The target was a DRTGG domain-containing protein from the Terrabacteria group.

Target sequence: MKLKEIVEVLNAKIFTPDTYDGEKEVKYACGSDMMSDALMLLRTAPDRFFEHGVLLTGLVTKQSIRTAEMLDFEVVILVRGKTPNDNVYDAAQESGIIVIGTDDSMFTASGKLYANGVLGKAE

Starting binder: LHTDGLSPRSRRVYDRTMEMLRRGVSFDDTEDYILGAIDRVKQEKETDAMNTIYDFLLELYRYVVRLRQ

Predicted starting complex, target first:
Amino acid sequence: MKLKEIVEVLNAKIFTPDTYDGEKEVKYACGSDMMSDALMLLRTAPDRFFEHGVLLTGLVTKQSIRTAEMLDFEVVILVRGKTPNDNVYDAAQESGIIVIGTDDSMFTASGKLYANGVLGKAE
Amino acid sequence: LHTDGLSPRSRRVYDRTMEMLRRGVSFDDTEDYILGAIDRVKQEKETDAMNTIYDFLLELYRYVVRLRQ
């Protein structure tokens, strides 16, 4: 699924237009408001999960971006109408992480991506 | 992994982690200890001090994960 198609399906807002690439291919997704659950993927997931993966979260903190950066996620999707504050925006610009946002809940956003063939694991 | 100038909280997690490894505690249990510390920091109000601790704990976690590889 291309990132531009994700933006359309989620009716998403693009918060990082300078790094945005609508042709970016997305195959995998991880949704979490608990960063330890996302960090468990470092033990178990192959590198291709992160290269083609997105992190969905409702947590608008620099820590969420640092976690995504450490895991090599290139896209963060903010759910429930959350918008980045200055700290999140600056961290995303520094790391080259694309940030988009949707009014959808984490479950609804994840369900829309799954219905379009995005996987929750790289098996 | 930089250990100079650690806050007291970062120092405690680091020292406990190194002691666990020295005593032969499994990598899984040692990593879980660090993840618990990460969760506790994440539950606190975001400040520059908490972000500094969080960044260190991420690096410590990655360091221990890579020791088993």

All structures and effects on binding described here came from computation, and none was measured experimentally.

## Design 1

Three replacements were made in binder helix 3: M to V at position 50, N to D at 51, and L to F at 58. M50 had grazed target Q63, N51 had hydrogen-bonded to it, and L58 had rested against target L39, R66 and M70. Predicted binding was greatly reduced, and the start remained the working design. No reliable complex emerged, so the cause could not be traced.

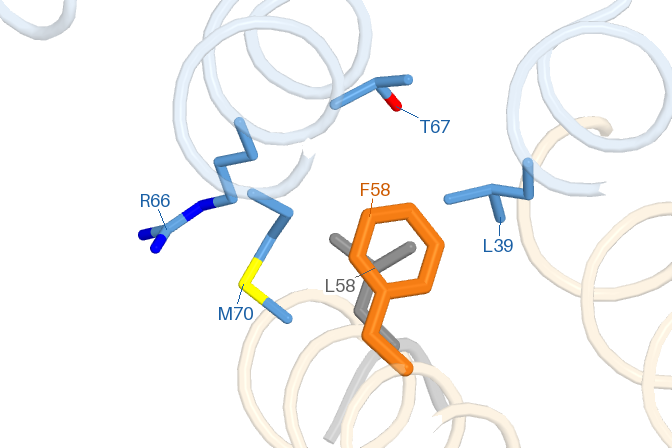
L to F at position 58 near target L39, R66, T67 and M70, with the old side chain gray, the new one orange and target residues blue. In every panel, a dashed line is a polar contact in that particular model; the text counts only contacts that most of the models share.

## Design 2

The replacements were E to Q at position 31, E to L at 46, and Y to L at 54. On the target, E31 had formed a salt bridge with R43, E46 had touched T61 and hydrogen-bonded to the K62 backbone, and Y54 had touched Q63 and hydrogen-bonded to T67. The set was computed to be highly unfavorable and was dropped. The binder's placement was uncertain, but these side chains could not have reproduced the salt bridge or either hydrogen bond, a plausible cause.

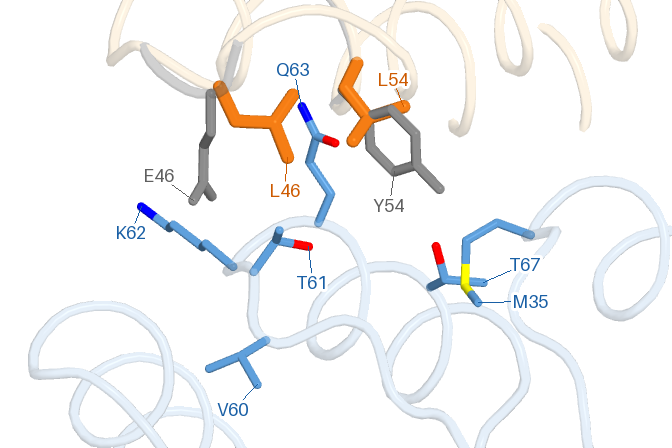
E to L at position 46 and Y to L at 54, overlaid on the earlier pose near target T61, K62, Q63 and T67.

## Design 3

E to R at position 31 and Y to H at 54 altered the binder's partners for target R43 and for target Q63 and T67, respectively. The pair was expected to reduce affinity sharply and was not kept. No trustworthy structure was obtained, though an arginine facing target R43 would probably turn attraction into repulsion.

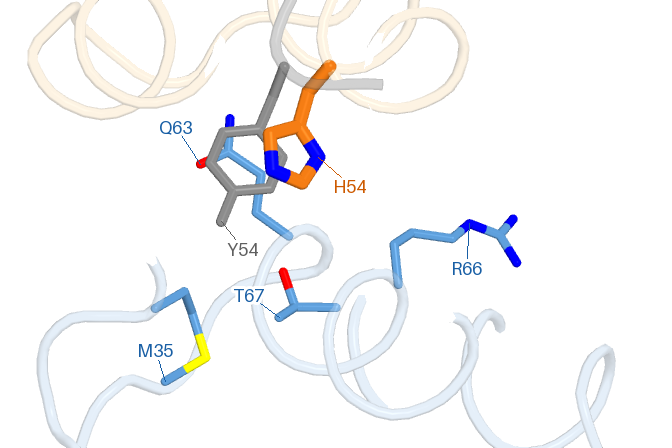
Y to H at position 54 beside target M35, Q63, R66 and T67.

## Design 4

This design combined K to E at position 42 with Y to F at 54. Binder K42 had lain against target M35, L59 and Q63 and hydrogen-bonded to T61, Q63 and S64, while binder Y54 had bonded to target T67. Predicted binding was improved, and this became the working design.

E42 contacted target M34 and M35 and hydrogen-bonded to the backbone of M35 and S36 and to the S36 side chain. F54 kept target Q63 but lost the T67 bond, and binder I38 gained contact with target S36. A carboxylate suits the exposed backbone NH groups at the start of a helix, which may explain the gain, although neither replacement was tested alone.

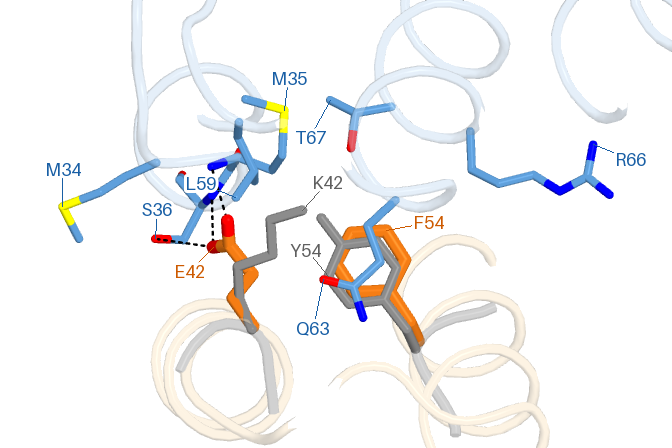
K to E at position 42 and Y to F at 54, with target M34, M35, S36, Q63 and T67.

## Design 5

Next came I to L at position 38, E to K at 46, and L to R at 58. On the target, I38 had touched S36 and L39, E46 had met T61 and the K62 backbone, and L58 had contacted L39, R66 and M70. The combination was computed to be unfavorable and was set aside.

L38 made only faint contact, and K46 lost the backbone bond. R58 kept the old contacts and added a hydrogen bond to target Q63, but brought positive charge close to target R66. Repulsion and looser packing probably outweighed the new bonds to Q63, which also came from binder N51 and D55.

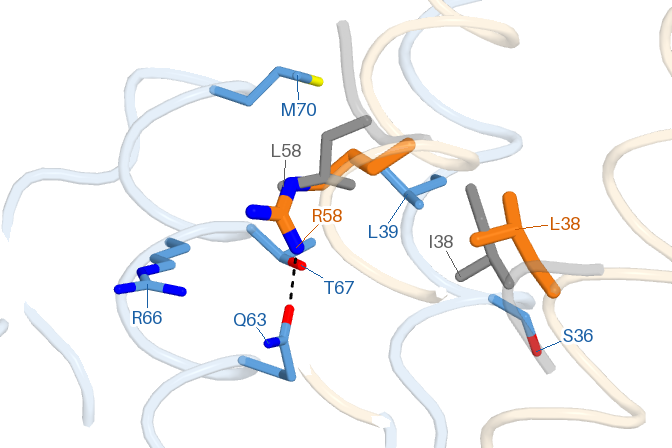
L to R at position 58 and I to L at 38, with target S36, L39, Q63, R66 and M70.

## Design 6

The sole replacement was Y to N at position 61, where tyrosine had lain against target L39 and L42 and hydrogen-bonded to the L39 backbone. Predicted binding was reduced by a large margin, so design 4 stayed in place. The complex could not be modelled reliably. Asparagine was probably too short and polar to cover the leucines and reach that backbone.

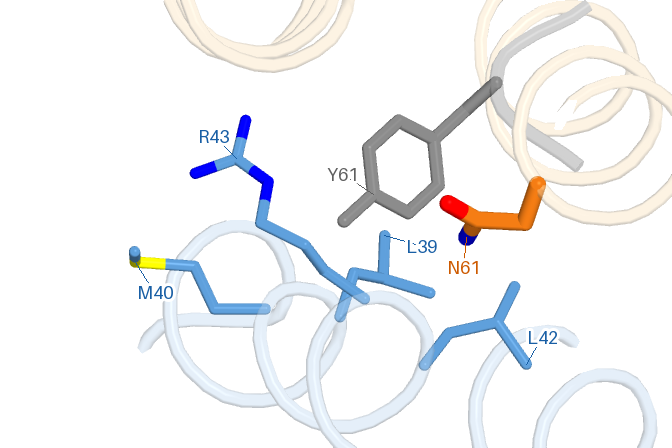
Y to N at position 61, overlaid on the earlier pose near target L39, M40, L42 and R43.

## Design 7

E to Y at position 31 was paired with F to Y at 54. E31 had held the salt bridge to target R43, and F54 had leaned on target Q63. These replacements were expected to reduce affinity, and neither was retained. Y31 touched R43 without pairing charges, and Y54 regained its bond to target T67. Binder L35, I38 and E42 each lost an interaction with target S36, which may have added to the cost of the salt bridge.

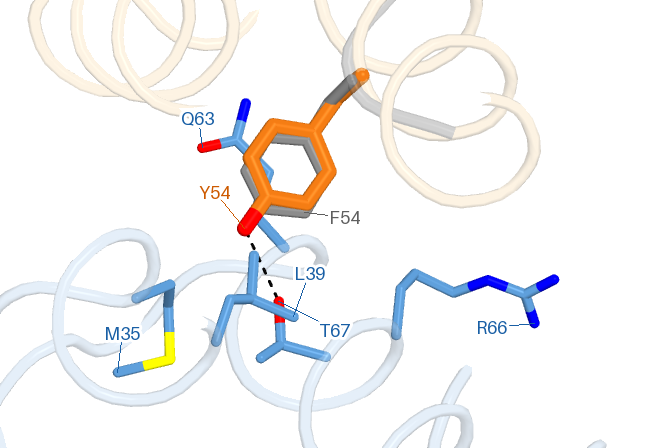
F to Y at position 54 among target M35, L39, Q63, R66 and T67.

## Design 8

Helix 3 received Y to D at position 61, R to H at 62, and R to Y at 68. On the target, Y61 had engaged L39 and L42, R62 had contacted L42 and M70, and R68 had just brushed R43. The design was computed to be strongly unfavorable and was discarded. It gave no dependable structure, but design 6 suggested that losing Y61 could have been enough.

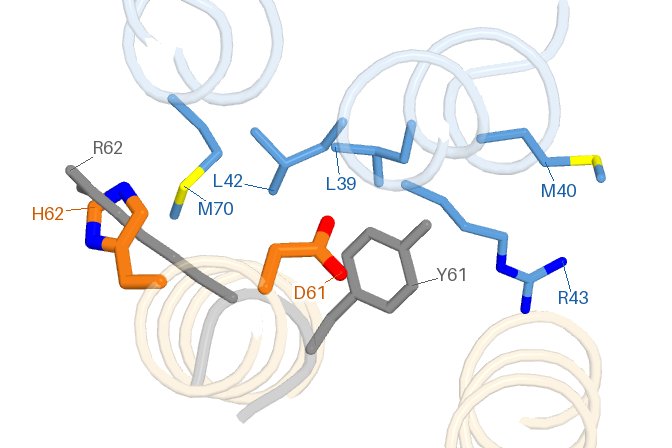
Y to D at position 61 and R to H at 62, overlaid on the earlier pose near target L39, L42 and M70.

## Design 9

I to N at position 38 changed a helix 2 residue that had sat against target S36 and L39. Predicted binding was much reduced, and isoleucine was kept. The new contacts could not be established. A polar amide would probably be costly to bury against target L39.

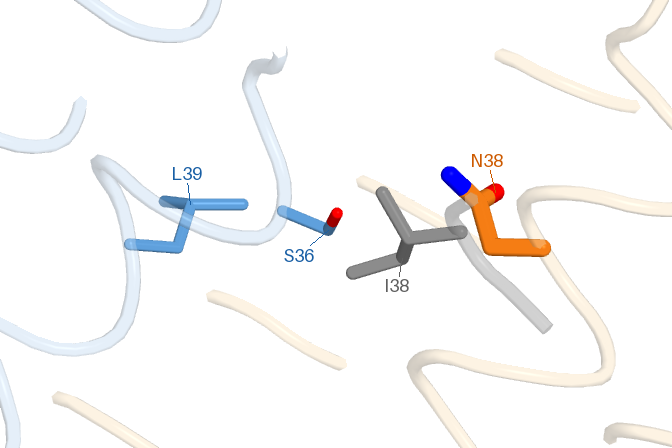
I to N at position 38, overlaid on the earlier pose beside target S36 and L39.

## Design 10

The replacements were L to M at position 35, F to Y at 54, and Y to T at 61. On the target, L35 had touched S36 and L39, F54 had touched Q63, and Y61 had engaged L39 and L42. Together they were expected to reduce affinity, leaving design 4 as the working design.

The new methionine also reached target M40, and Y54 bonded to target T67. However, binder T61 only skimmed target L42, and binder E42 lost its bonds to target S36. Those losses probably exceeded the gains.

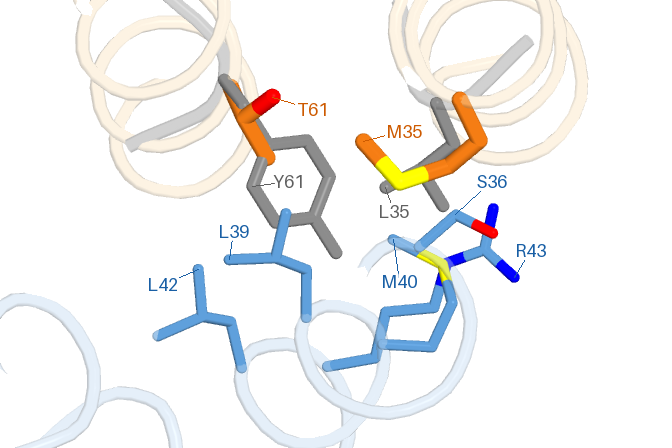
L to M at position 35 and Y to T at 61, with target S36, L39, M40 and L42.

## Design 11

E to P at position 42 accompanied F to Y at 54. E42 had hydrogen-bonded to target M35 and S36, and F54 had contacted target Q63. Predicted binding was reduced, and the pair was dropped. P42 made only a backbone hydrogen bond to target Q63, while Y54 touched target M35 and Q63 and bonded to T67. Proline's lack of a polar side chain was a likely cause, and it may also have strained helix 2.

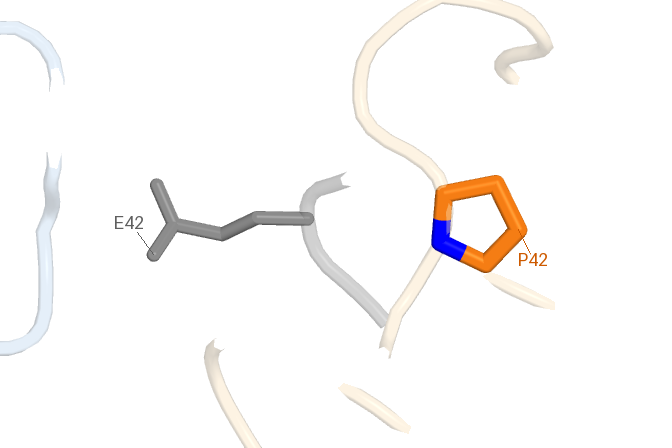
E to P at position 42, with the old binder overlaid on the new pose and no target residue near enough to draw.

## Design 12

This design carried E to D at position 31, L to K at 35, and E to D at 46. The old residues had met target R43, target S36 and L39, and target T61 and K62, respectively. It was computed to be very unfavorable and went no further. No credible binding arrangement was found. Lysine may have been poorly tolerated beside target L39, and the shorter acids may have fallen short of their partners.

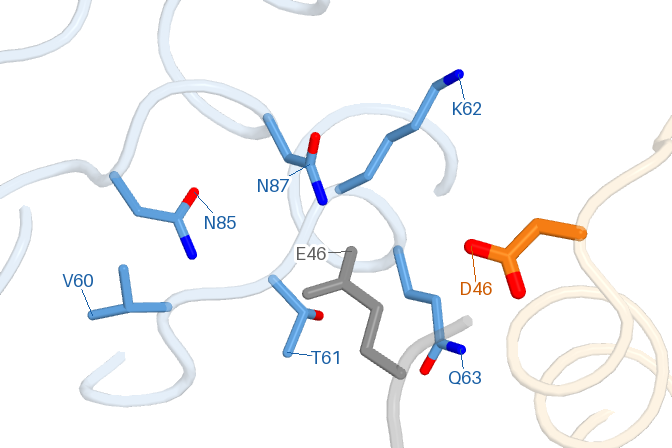
E to D at position 46, overlaid on the earlier pose near target V60, T61, K62 and Q63.

## Design 13

E to Q at position 42 was made alone. The glutamate had contacted target M34 and M35 and hydrogen-bonded to M35 and S36. The replacement was expected to enhance affinity and entered the working design, alongside F54.

Q42 hydrogen-bonded to the backbone of target D33 and M35 and lay against target L59. An amide can donate as well as accept hydrogen bonds and brings no negative charge toward D33, so it probably matched this site better.

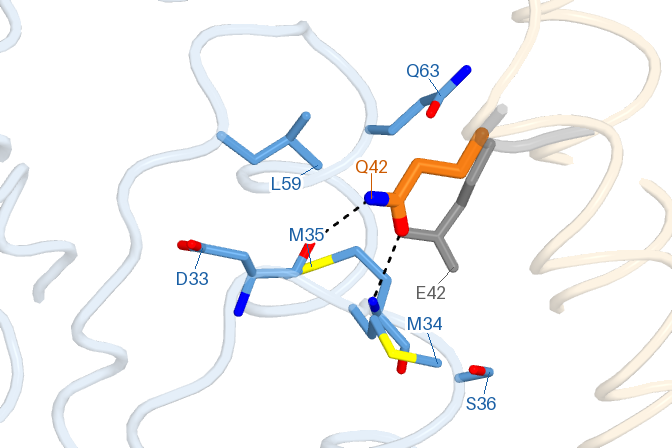
E to Q at position 42, with target D33, M34, M35, S36 and L59.

## Design 14

D to Y at position 39 was combined with L to F at 58. In the working design, D39 had scarcely reached target M34 and S36, and L58 had contacted target L39 and R66. Predicted binding was greatly reduced, and both were rejected. Y39 met target M34, and F58 met target L39, L42 and M70. Meanwhile, binder L35 lost target L39 and binder R62 lost target M70, suggesting that the larger rings disturbed neighboring packing.

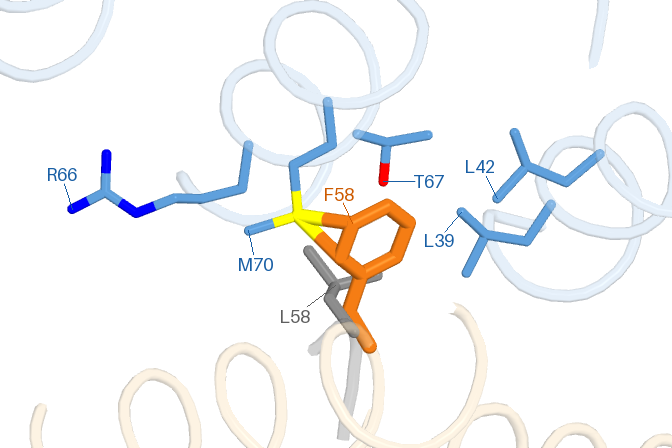
L to F at position 58 among target L39, L42, R66 and M70.

## Design 15

The replacements were D to T at position 28, D to N at 32, and E to R at 59. D28 had lightly touched target R43, D32 had formed a salt bridge with it, and E59 had grazed target M70. The set was computed to be favorable and joined the working design.

N32 hydrogen-bonded to R43, while T28 and R59 stayed peripheral. These contacts did not explain the gain, although binder E31 still paired with R43, perhaps making a second acid dispensable.

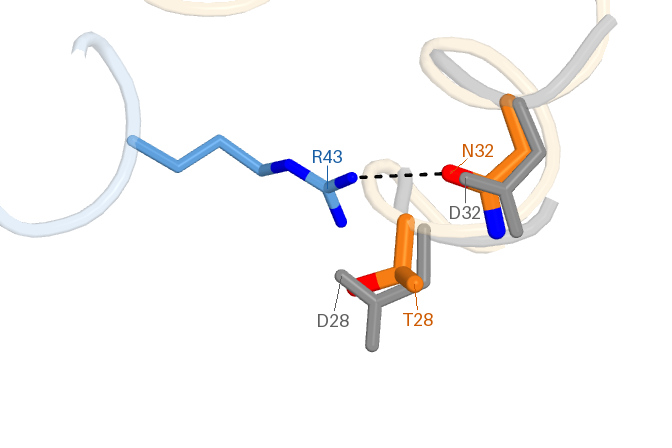
D to N at position 32 and D to T at 28 beside target R43.

## Design 16

This design introduced N to M at position 32, I to L at 38, and N to F at 51. On the target, N32 had bonded to R43, I38 had touched L39, and N51 had touched K62 and bonded to Q63. The replacements were expected to reduce affinity substantially and were not adopted.

M32 contacted target M40 and R43, and F51 contacted target K62, Q63 and R66, but neither kept its hydrogen bond. As in design 5, L38 hardly reached target L39. These losses may have outweighed new bonds from binder T28 to target R43 and binder D39 to target S36.

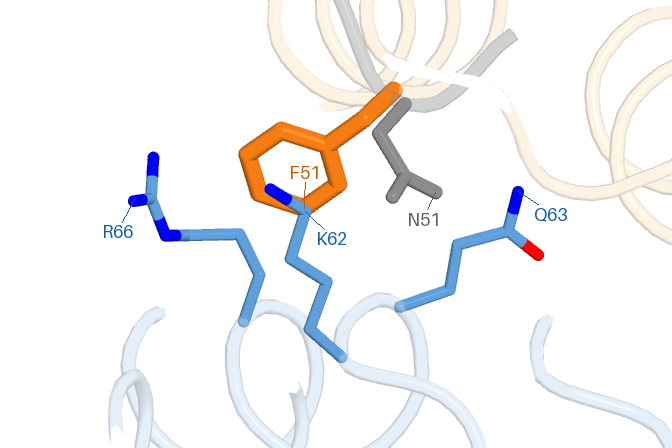
N to F at position 51 beside target K62, Q63 and R66.

## What the predictions favored

Design 15 was the best overall, with a confidently modelled interface and predicted binding greatly improved over the start. It carried T28, N32, Q42, F54 and R59.

Final binder: LHTDGLSPRSRRVYDRTMEMLRRGVSFTDTENYILGAIDRVQQEKETDAMNTIFDFLLRLYRYVVRLRQ

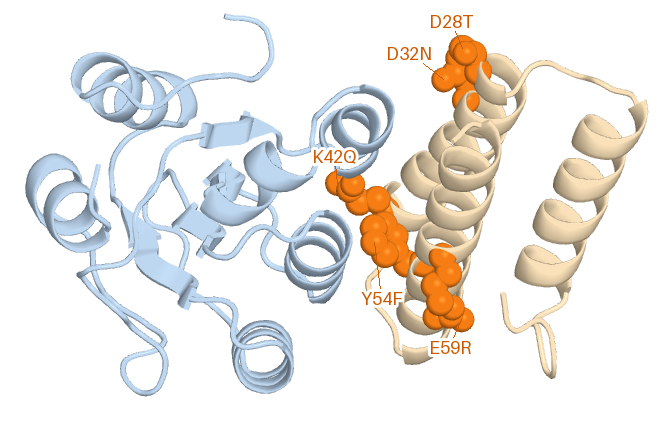
The final complex, with the target pale blue, the binder pale orange and side chains that differ from the start as orange spheres.

The predictions favored hydrophobic cover around target L39, supplied by binder L35, I38, L58 and Y61 and extended toward target M70 and L42 by binder R62 and V65. The evidence was clearest for I38 and Y61, where single replacements with asparagine were computed to be very costly.

Around that core, they favored well-placed polar groups. At binder position 42, glutamine suited the backbone of target D33 and M35, and gave the only predicted gain traced to one replacement. Binder E31 and N32 engaged target R43, binder E46 bonded to the target K62 backbone, binder N51 bonded to target Q63, and binder D55 paired with target R66. Binder F54 covered target M35 and Q63, though its advantage over tyrosine was never isolated.

The predictions argued against small polar residues at binder positions 38 and 61. Less certainly, because the replacements came in groups, they disfavored leucine at 38, proline at 42, positive charge at 35 or 58, phenylalanine at 58, and giving up E31, E46 or N51.